# Substitutions in a minibinder against a retrotransposon gag domain-containing protein

The target is a retrotransposon gag domain-containing protein, possibly a single domain of it.

Target sequence: MSELQSMVIKDKVNWKVISWNQELSEDFIREFQDKVNWECISEEQKLSEDFIREFQDKVNWRNISEYQKLSKDFIREFKDKVGWEWISRRQKLSEYFIREFQDQVDWKWISINQELSEDFIREFQDKVNWHNITEYQKLSEDFREEFKDKVDWE

Starting binder: MSEILKKVLGNLKEIAAQFSALSPEEKRENMALYAGLGLEQVDLMAENGSSVSEYQVVLDFLEEQRALDPEPEAYEVIIKYARRMKERAEDEQ

Structure prediction before any mutation:
Amino acid sequence: MSELQSMVIKDKVNWKVISWNQELSEDFIREFQDKVNWECISEEQKLSEDFIREFQDKVNWRNISEYQKLSKDFIREFKDKVGWEWISRRQKLSEYFIREFQDQVDWKWISINQELSEDFIREFQDKVNWHNITEYQKLSEDFREEFKDKVDWE
Amino acid sequence: MSEILKKVLGNLKEIAAQFSALSPEEKRENMALYAGLGLEQVDLMAENGSSVSEYQVVLDFLEEQRALDPEPEAYEVIIKYARRMKERAEDEQ
């Protein structure tokens, strides 16, 4: 009895460690969906898009956005659930996708982490973060001269 | 040293002392329990907004304990978690 009582008392702690540290199959997670730590699952387990869709009301969308590799179609389907700061920061986005979601993306992180052409930057010159553009993007000398008045020389 | 850091280190030292007294078999059987106790201490740091340097103090302690213990898996779990929380604190700077 005391061994069982000890296991019951500590069950929550064990499930967090299991969720954080062990590689779990989707079938296992499904079977124990009411025991696993969904914040840890969303961060540490490699999850298929079908699985995330099945458990869309249990997953942690901030962690899904930051740590899972998501296709553009999946992000589009869940545009109202994803964390756009983390999508912008962590997911590889095309210029076409960024243009489609120009009002949702985080332009600070787009300017830092996404590879942008000079034509794209010119198109979105009023949205990009110019400090980050000059620091993180590969720019020709001619482009830098063209936009010298936009650059914060701090 | 902050009050939260002092509390966390004191608790981790007690956890480490209890763990070190276990046989190798007991350590393996109780790895998840002791890792979980450690994770709770790291969570306490996160909940109280601990600094990057405070996480490093805890990491240094944990790395020392891992190096000394022949069954280091519980420490490796806690270290992985603390590094992630330190990374989050760095991102907030």

Every structure and binding effect below is a computed prediction, however believable, and none has been measured.

## K13R

K13R leaves predicted binding essentially unchanged. Binder position 13 lies in helix 1, where neither lysine nor arginine keeps up a contact with the target. The starting design remains the incumbent.

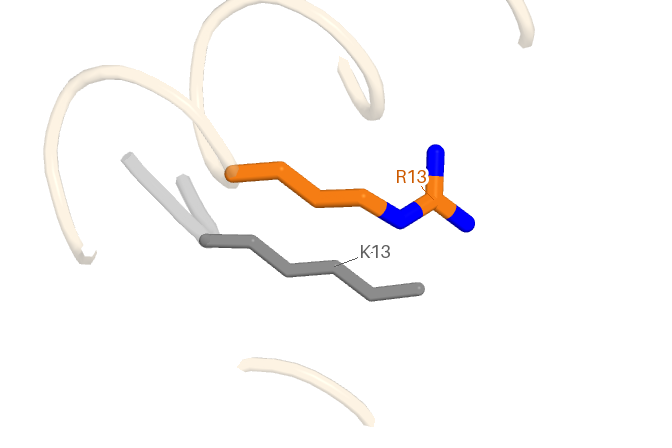
K13R, with no target residue near enough to draw; in the close-ups, the old side chain is gray, the new one orange and target residues blue. Only one of the repeated predictions is pictured each time, with dashes for its possible hydrogen bonds; some don't hold up in repeat predictions, and the text doesn't count them.

## V77Q and R84N

With V77Q and R84N, predicted affinity decreases sharply. In the incumbent's helix 4, Val77 rests against target Asn21, while Arg84 lies against target Trp20 and forms salt bridges with target Glu43 and Glu44. The candidate cannot be placed reliably on the target. Asparagine lacks arginine's reach and charge, a likely cost, though either substitution could be responsible.

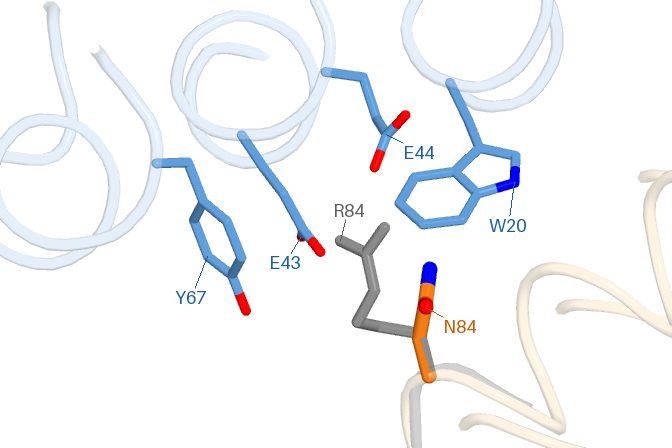
R84N overlaid on the incumbent's pose, with target Trp20, Glu43, Glu44 and Tyr67.

## K80Y and R84M

The candidate carrying K80Y and R84M is predicted to bind far worse. Like Arg84, binder Lys80 both leans on target Trp20 and pairs with target Glu44. Tyrosine and methionine could in principle cover a tryptophan, but neither offers the glutamates a positive charge. No dependable pose emerges, which suggests that nonpolar contact alone is insufficient here.

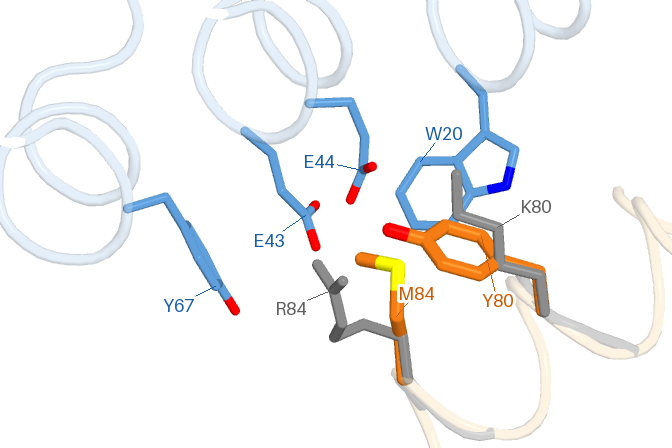
R84M and K80Y overlaid on the incumbent's pose, with target Trp20, Glu43, Glu44 and Tyr67.

## E73Q, V77N and D91E

Together, E73Q, V77N and D91E have a strongly negative predicted effect. In binder helix 4, Glu73 only grazes target Asn21, Val77 sits against it, and Asp91 bridges to target Arg89 and Arg90 while lying near the like-charged target Glu66. The candidate's placement is uncertain. Losing valine's nonpolar surface may matter, but the substitutions cannot be separated.

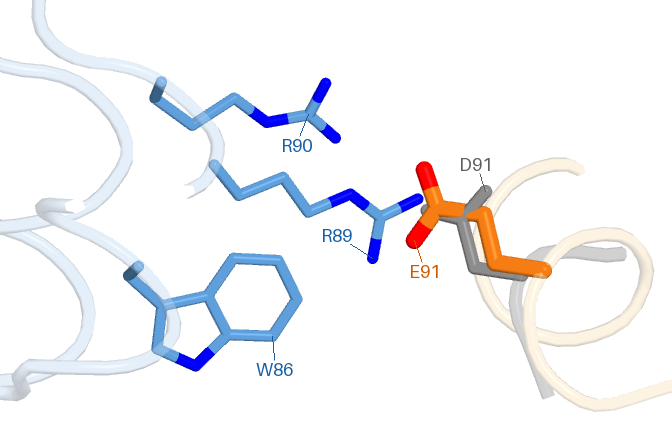
D91E overlaid on the incumbent's pose, with target Trp86, Arg89 and Arg90.

## E40I, K80I and D91E

Predicted binding is greatly reduced by E40I, K80I and D91E. Binder Glu40, in helix 2, has only a glancing contact with target Val13, and D91E keeps its charge. Isoleucine at 80 cannot reproduce the salt bridge to target Glu44, making it a plausible suspect, but without a trustworthy pose the cause stays open.

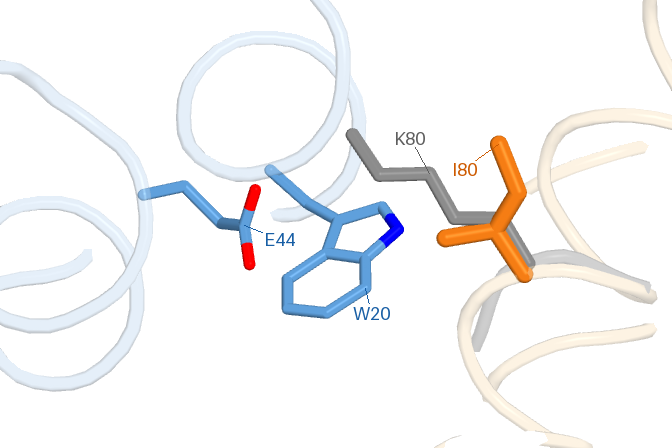
K80I overlaid on the incumbent's pose, with target Trp20 and Glu44.

## D43Y

D43Y alone is predicted to be very harmful. Binder Asp43, in helix 2, forms a salt bridge with target Lys16. Tyrosine replaces that small carboxylate with a bulky neutral ring, and the model no longer settles on a binding mode. The lost charge pair, the added bulk or both probably explain it.

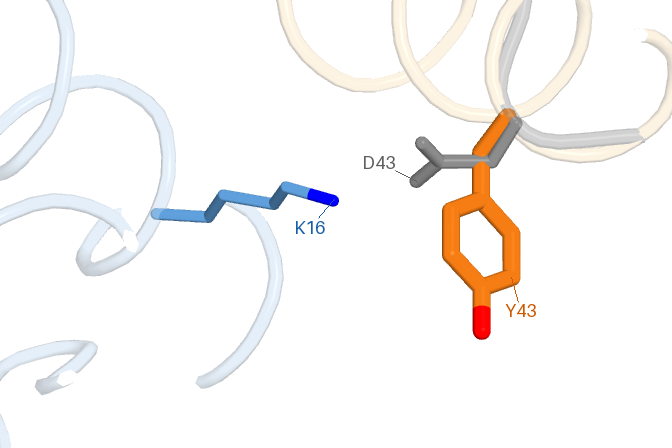
D43Y overlaid on the incumbent's pose, with target Lys16.

## E40N

For E40N, predicted affinity decreases. Binder Glu40 merely brushes target Val13, yet the shorter, neutral asparagine leaves the pose in doubt. So faint a contact does not explain the loss.

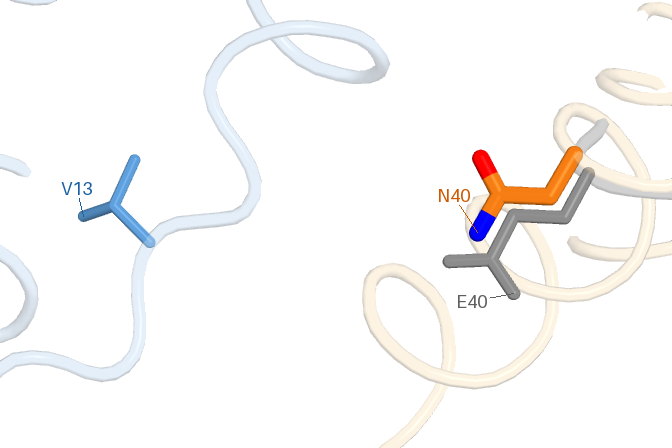
E40N beside target Val13.

## A32I, K80I and R88K

The combination of A32I, K80I and R88K is predicted to bind much worse. Binder Ala32, in helix 2, lightly touches target Val13, Asn14 and Val17. Binder Arg88, in helix 4, pairs with target Glu43 but sits near the like-charged target Arg62. No reliable complex forms in the model. Lysine preserves the charge at 88, whereas isoleucine again removes it at 80, although added bulk at 32 could also contribute.

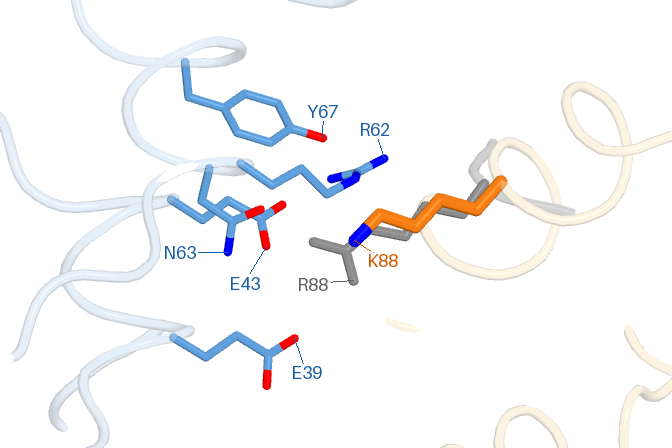
R88K with target Glu39, Glu43, Arg62, Asn63 and Tyr67.

## V77A

V77A has a negative predicted effect. Alanine trims away the two methyl groups of the binder valine that rests against target Asn21, and the pose becomes unreliable. This single substitution suggests that valine's shape is useful here, and may account for part of the earlier losses involving V77Q and V77N.

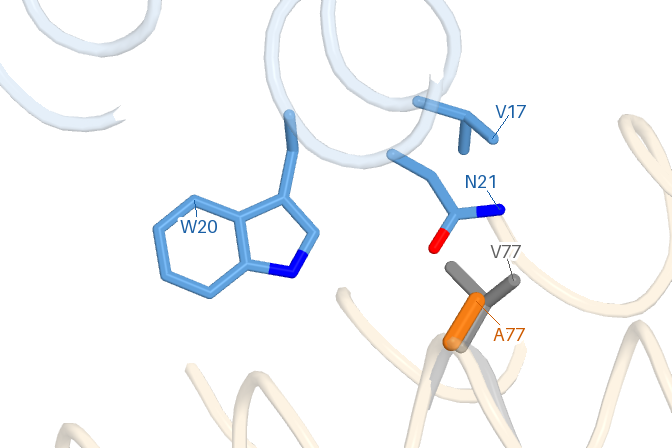
V77A with target Val17, Trp20 and Asn21.

## K7E, A32Q and D91A

Predicted binding is improved by K7E, A32Q and D91A. Where binder Ala32 made only light contact, Gln32 reaches target Met7 and Ile18 and hydrogen-bonds to the backbone of target Asn14. Glutamine's methylenes and terminal amide seem well matched to that mix of nonpolar side chains and exposed backbone.

Binder Ala91 gives up the salt bridges to target Arg89 and Arg90, only skimming Arg89, but also removes a negative charge near target Glu66. Binder position 7, in helix 1, has no lasting contact either way. Gln32 is an appealing explanation, though it is not isolated. All three substitutions enter the new incumbent.

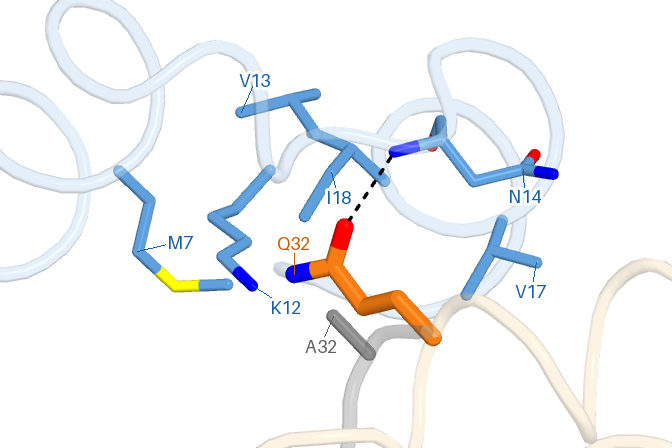
A32Q with target Met7, Lys12, Val13, Asn14, Val17 and Ile18.

## L44E

L44E is predicted to be harmless, with no clear gain. Neither leucine nor glutamate at this position in binder helix 2 steadily contacts the target. Elsewhere, binder Arg88 picks up a hydrogen bond to target Asn63, evidently without much benefit. The substitution is not kept.

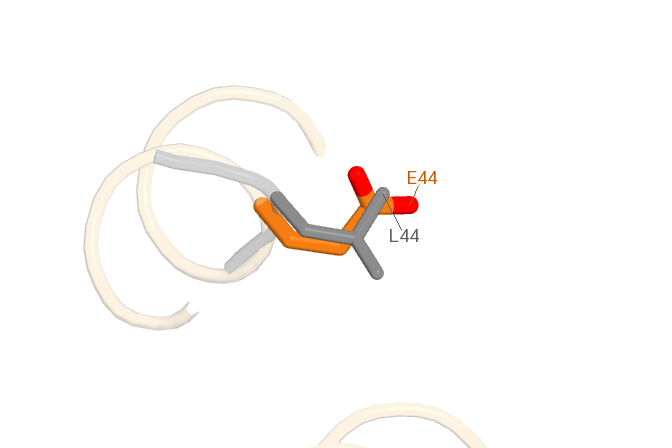
L44E, with no target residue near enough to draw.

## Q32D and Y81H

With Q32D and Y81H, predicted binding is severely reduced. Aspartate is shorter than binder Gln32 and has no side-chain hydrogen to donate to the backbone of target Asn14. Binder Tyr81, in helix 4, hydrogen-bonds to target Lys16 and nestles against both Lys16 and Trp20, a span the smaller histidine may not cover. The candidate has no convincing pose, and either change could be the cause.

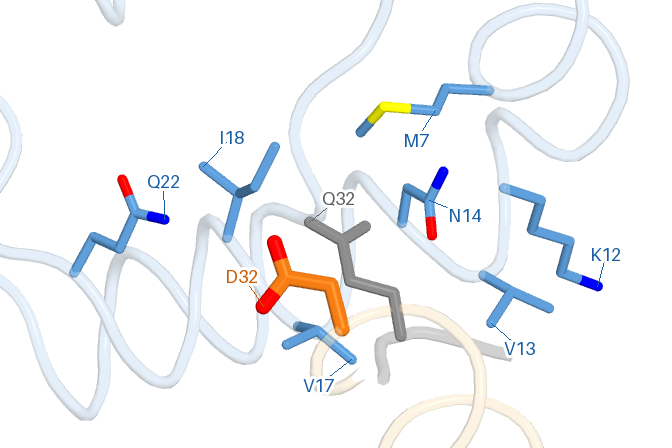
Q32D with target Met7, Lys12, Val13, Asn14, Val17, Ile18 and Gln22.

## Q32R and Y81W

Q32R with Y81W gives a large decrease in predicted affinity. Arginine brings length and charge to the binder position beside target Met7 and Ile18. Tryptophan stays aromatic but lacks the tyrosine hydroxyl available to target Lys16. The binding mode is again unresolved, so larger side chains at these two positions seem to fit no better than smaller ones.

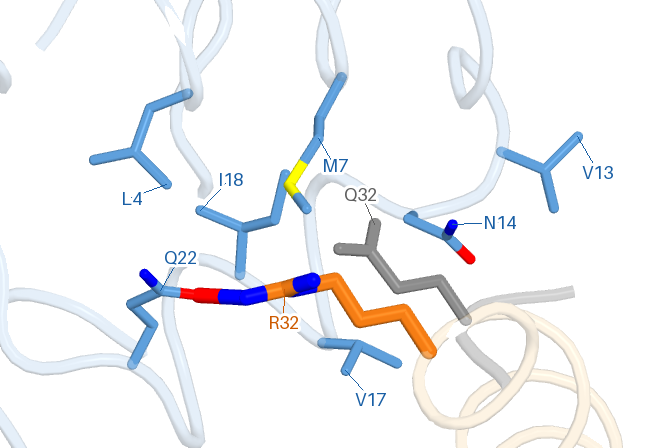
Q32R with target Leu4, Met7, Val13, Asn14, Val17, Ile18 and Gln22.

## K80R and E92D

The predicted effect of K80R and E92D is positive. Binder Arg80 retains lysine's contact with target Trp20 and its salt bridge to target Glu44, and adds a hydrogen bond to the Trp20 backbone. A guanidinium group has more donors than lysine's amine, which probably lets it serve both partners.

At the end of binder helix 4, Glu92 had no stable contact, while the shorter Asp92 forms a salt bridge with target Arg62. The bond from binder Arg88 to target Asn63 also appears. Either substitution may drive the gain, and this candidate becomes the incumbent.

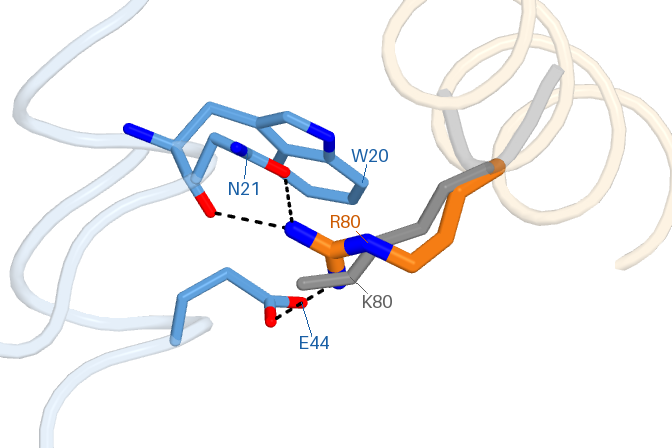
K80R with target Trp20, Asn21 and Glu44.

## Q32E, L39V and R88H

A candidate with Q32E, L39V and R88H is predicted to bind far worse. Glutamate matches binder Gln32 in size but loses its amide donor. Valine shortens binder Leu39, which lies against target Lys16 and Val17 from helix 2. Histidine is unlikely to replace binder Arg88, which now bridges to target Glu39 and Glu43 and bonds to Asn63. With the pose uncertain, all three remain possible causes.

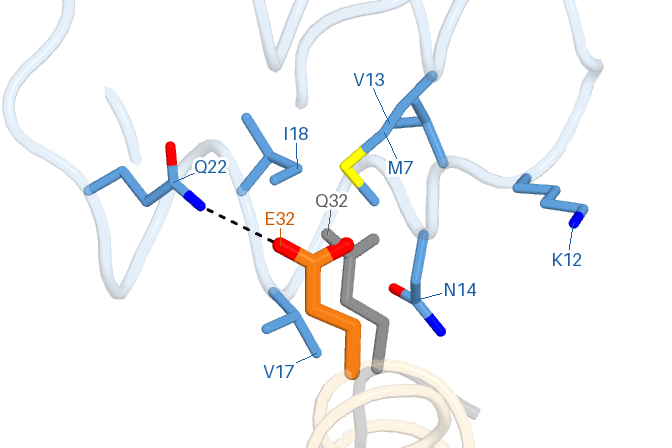
Q32E with target Met7, Lys12, Val13, Asn14, Val17, Ile18 and Gln22.

## Q32M, R80Y and D92E

Q32M, R80Y and D92E are predicted to be highly harmful as a set. In the binder, Met32 cannot offer glutamine's hydrogen bond to target Asn14, Tyr80 lacks the charge for target Glu44, and Glu92 restores a residue that previously failed to engage target Arg62. No credible pose is found, consistent with weakening several polar contacts at once.

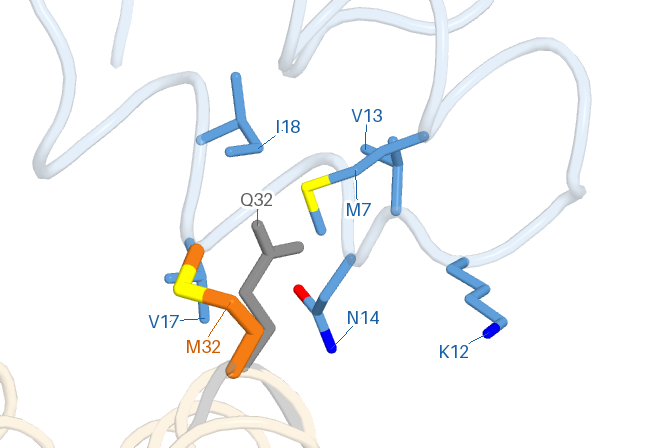
Q32M overlaid on the incumbent's pose, with target Met7, Lys12, Val13, Asn14, Val17 and Ile18.

## M85R

With M85R, predicted affinity increases. Binder Met85, in helix 4, has no persistent target contact, whereas Arg85 forms a salt bridge with target Glu43. Another long, positive side chain at this acidic patch is the likely reason, even though binder Arg88 no longer shows its bridges to target Glu39 and Glu43. The substitution is kept.

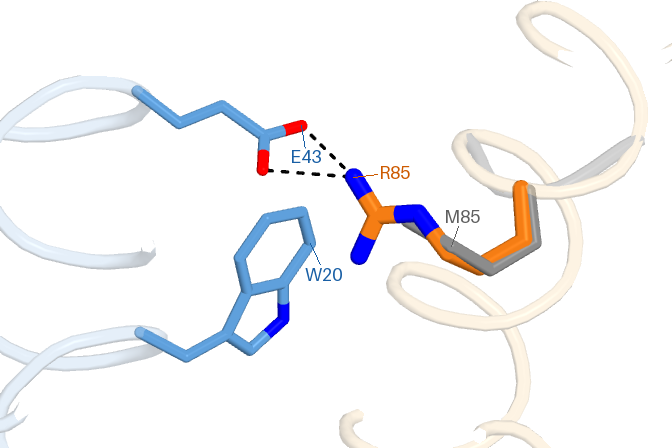
M85R with target Trp20 and Glu43.

## The final design and what the target wants

The best design carries K7E, A32Q, K80R, M85R, D91A and E92D. It is predicted to bind far better than the starting binder, with a confidently modelled interface.

Final binder: MSEILKEVLGNLKEIAAQFSALSPEEKRENMQLYAGLGLEQVDLMAENGSSVSEYQVVLDFLEEQRALDPEPEAYEVIIRYARRRKERAEADQ

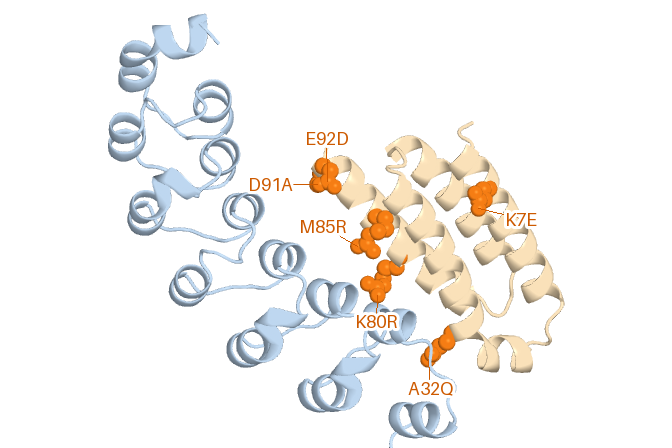
The final complex, with the target pale blue, the binder pale orange and side chains that differ from the start as orange spheres.

The predictions favor long, positive side chains on binder helix 4, facing target Trp20, Glu43 and Glu44. Arg80 and Arg84 combine contact with the tryptophan and salt bridges, and Arg85 adds another bridge. Around them, the models favor binder Val77 against target Asn21, Tyr81 between target Lys16 and Trp20, Arg88 bonding to target Asn63, and Asp92 opposite target Arg62. Alanine can serve at binder position 91, where the backbone now hydrogen-bonds to target Arg89.

On binder helix 2, the preferred pattern is a neutral amide, Gln32, for the target Asn14 backbone and Ile18, nonpolar Ala35 and Leu39 against target Val17, and acidic Asp43 for target Lys16.

The predictions argue against D43Y, V77A and E40N, each harmful alone. They also disfavor neutral residues at binder positions 80 and 84 and replacing Gln32 or Tyr81, although that evidence comes only from combined substitutions. K13R and L44E, which make no steady target contact, offer no predicted advantage.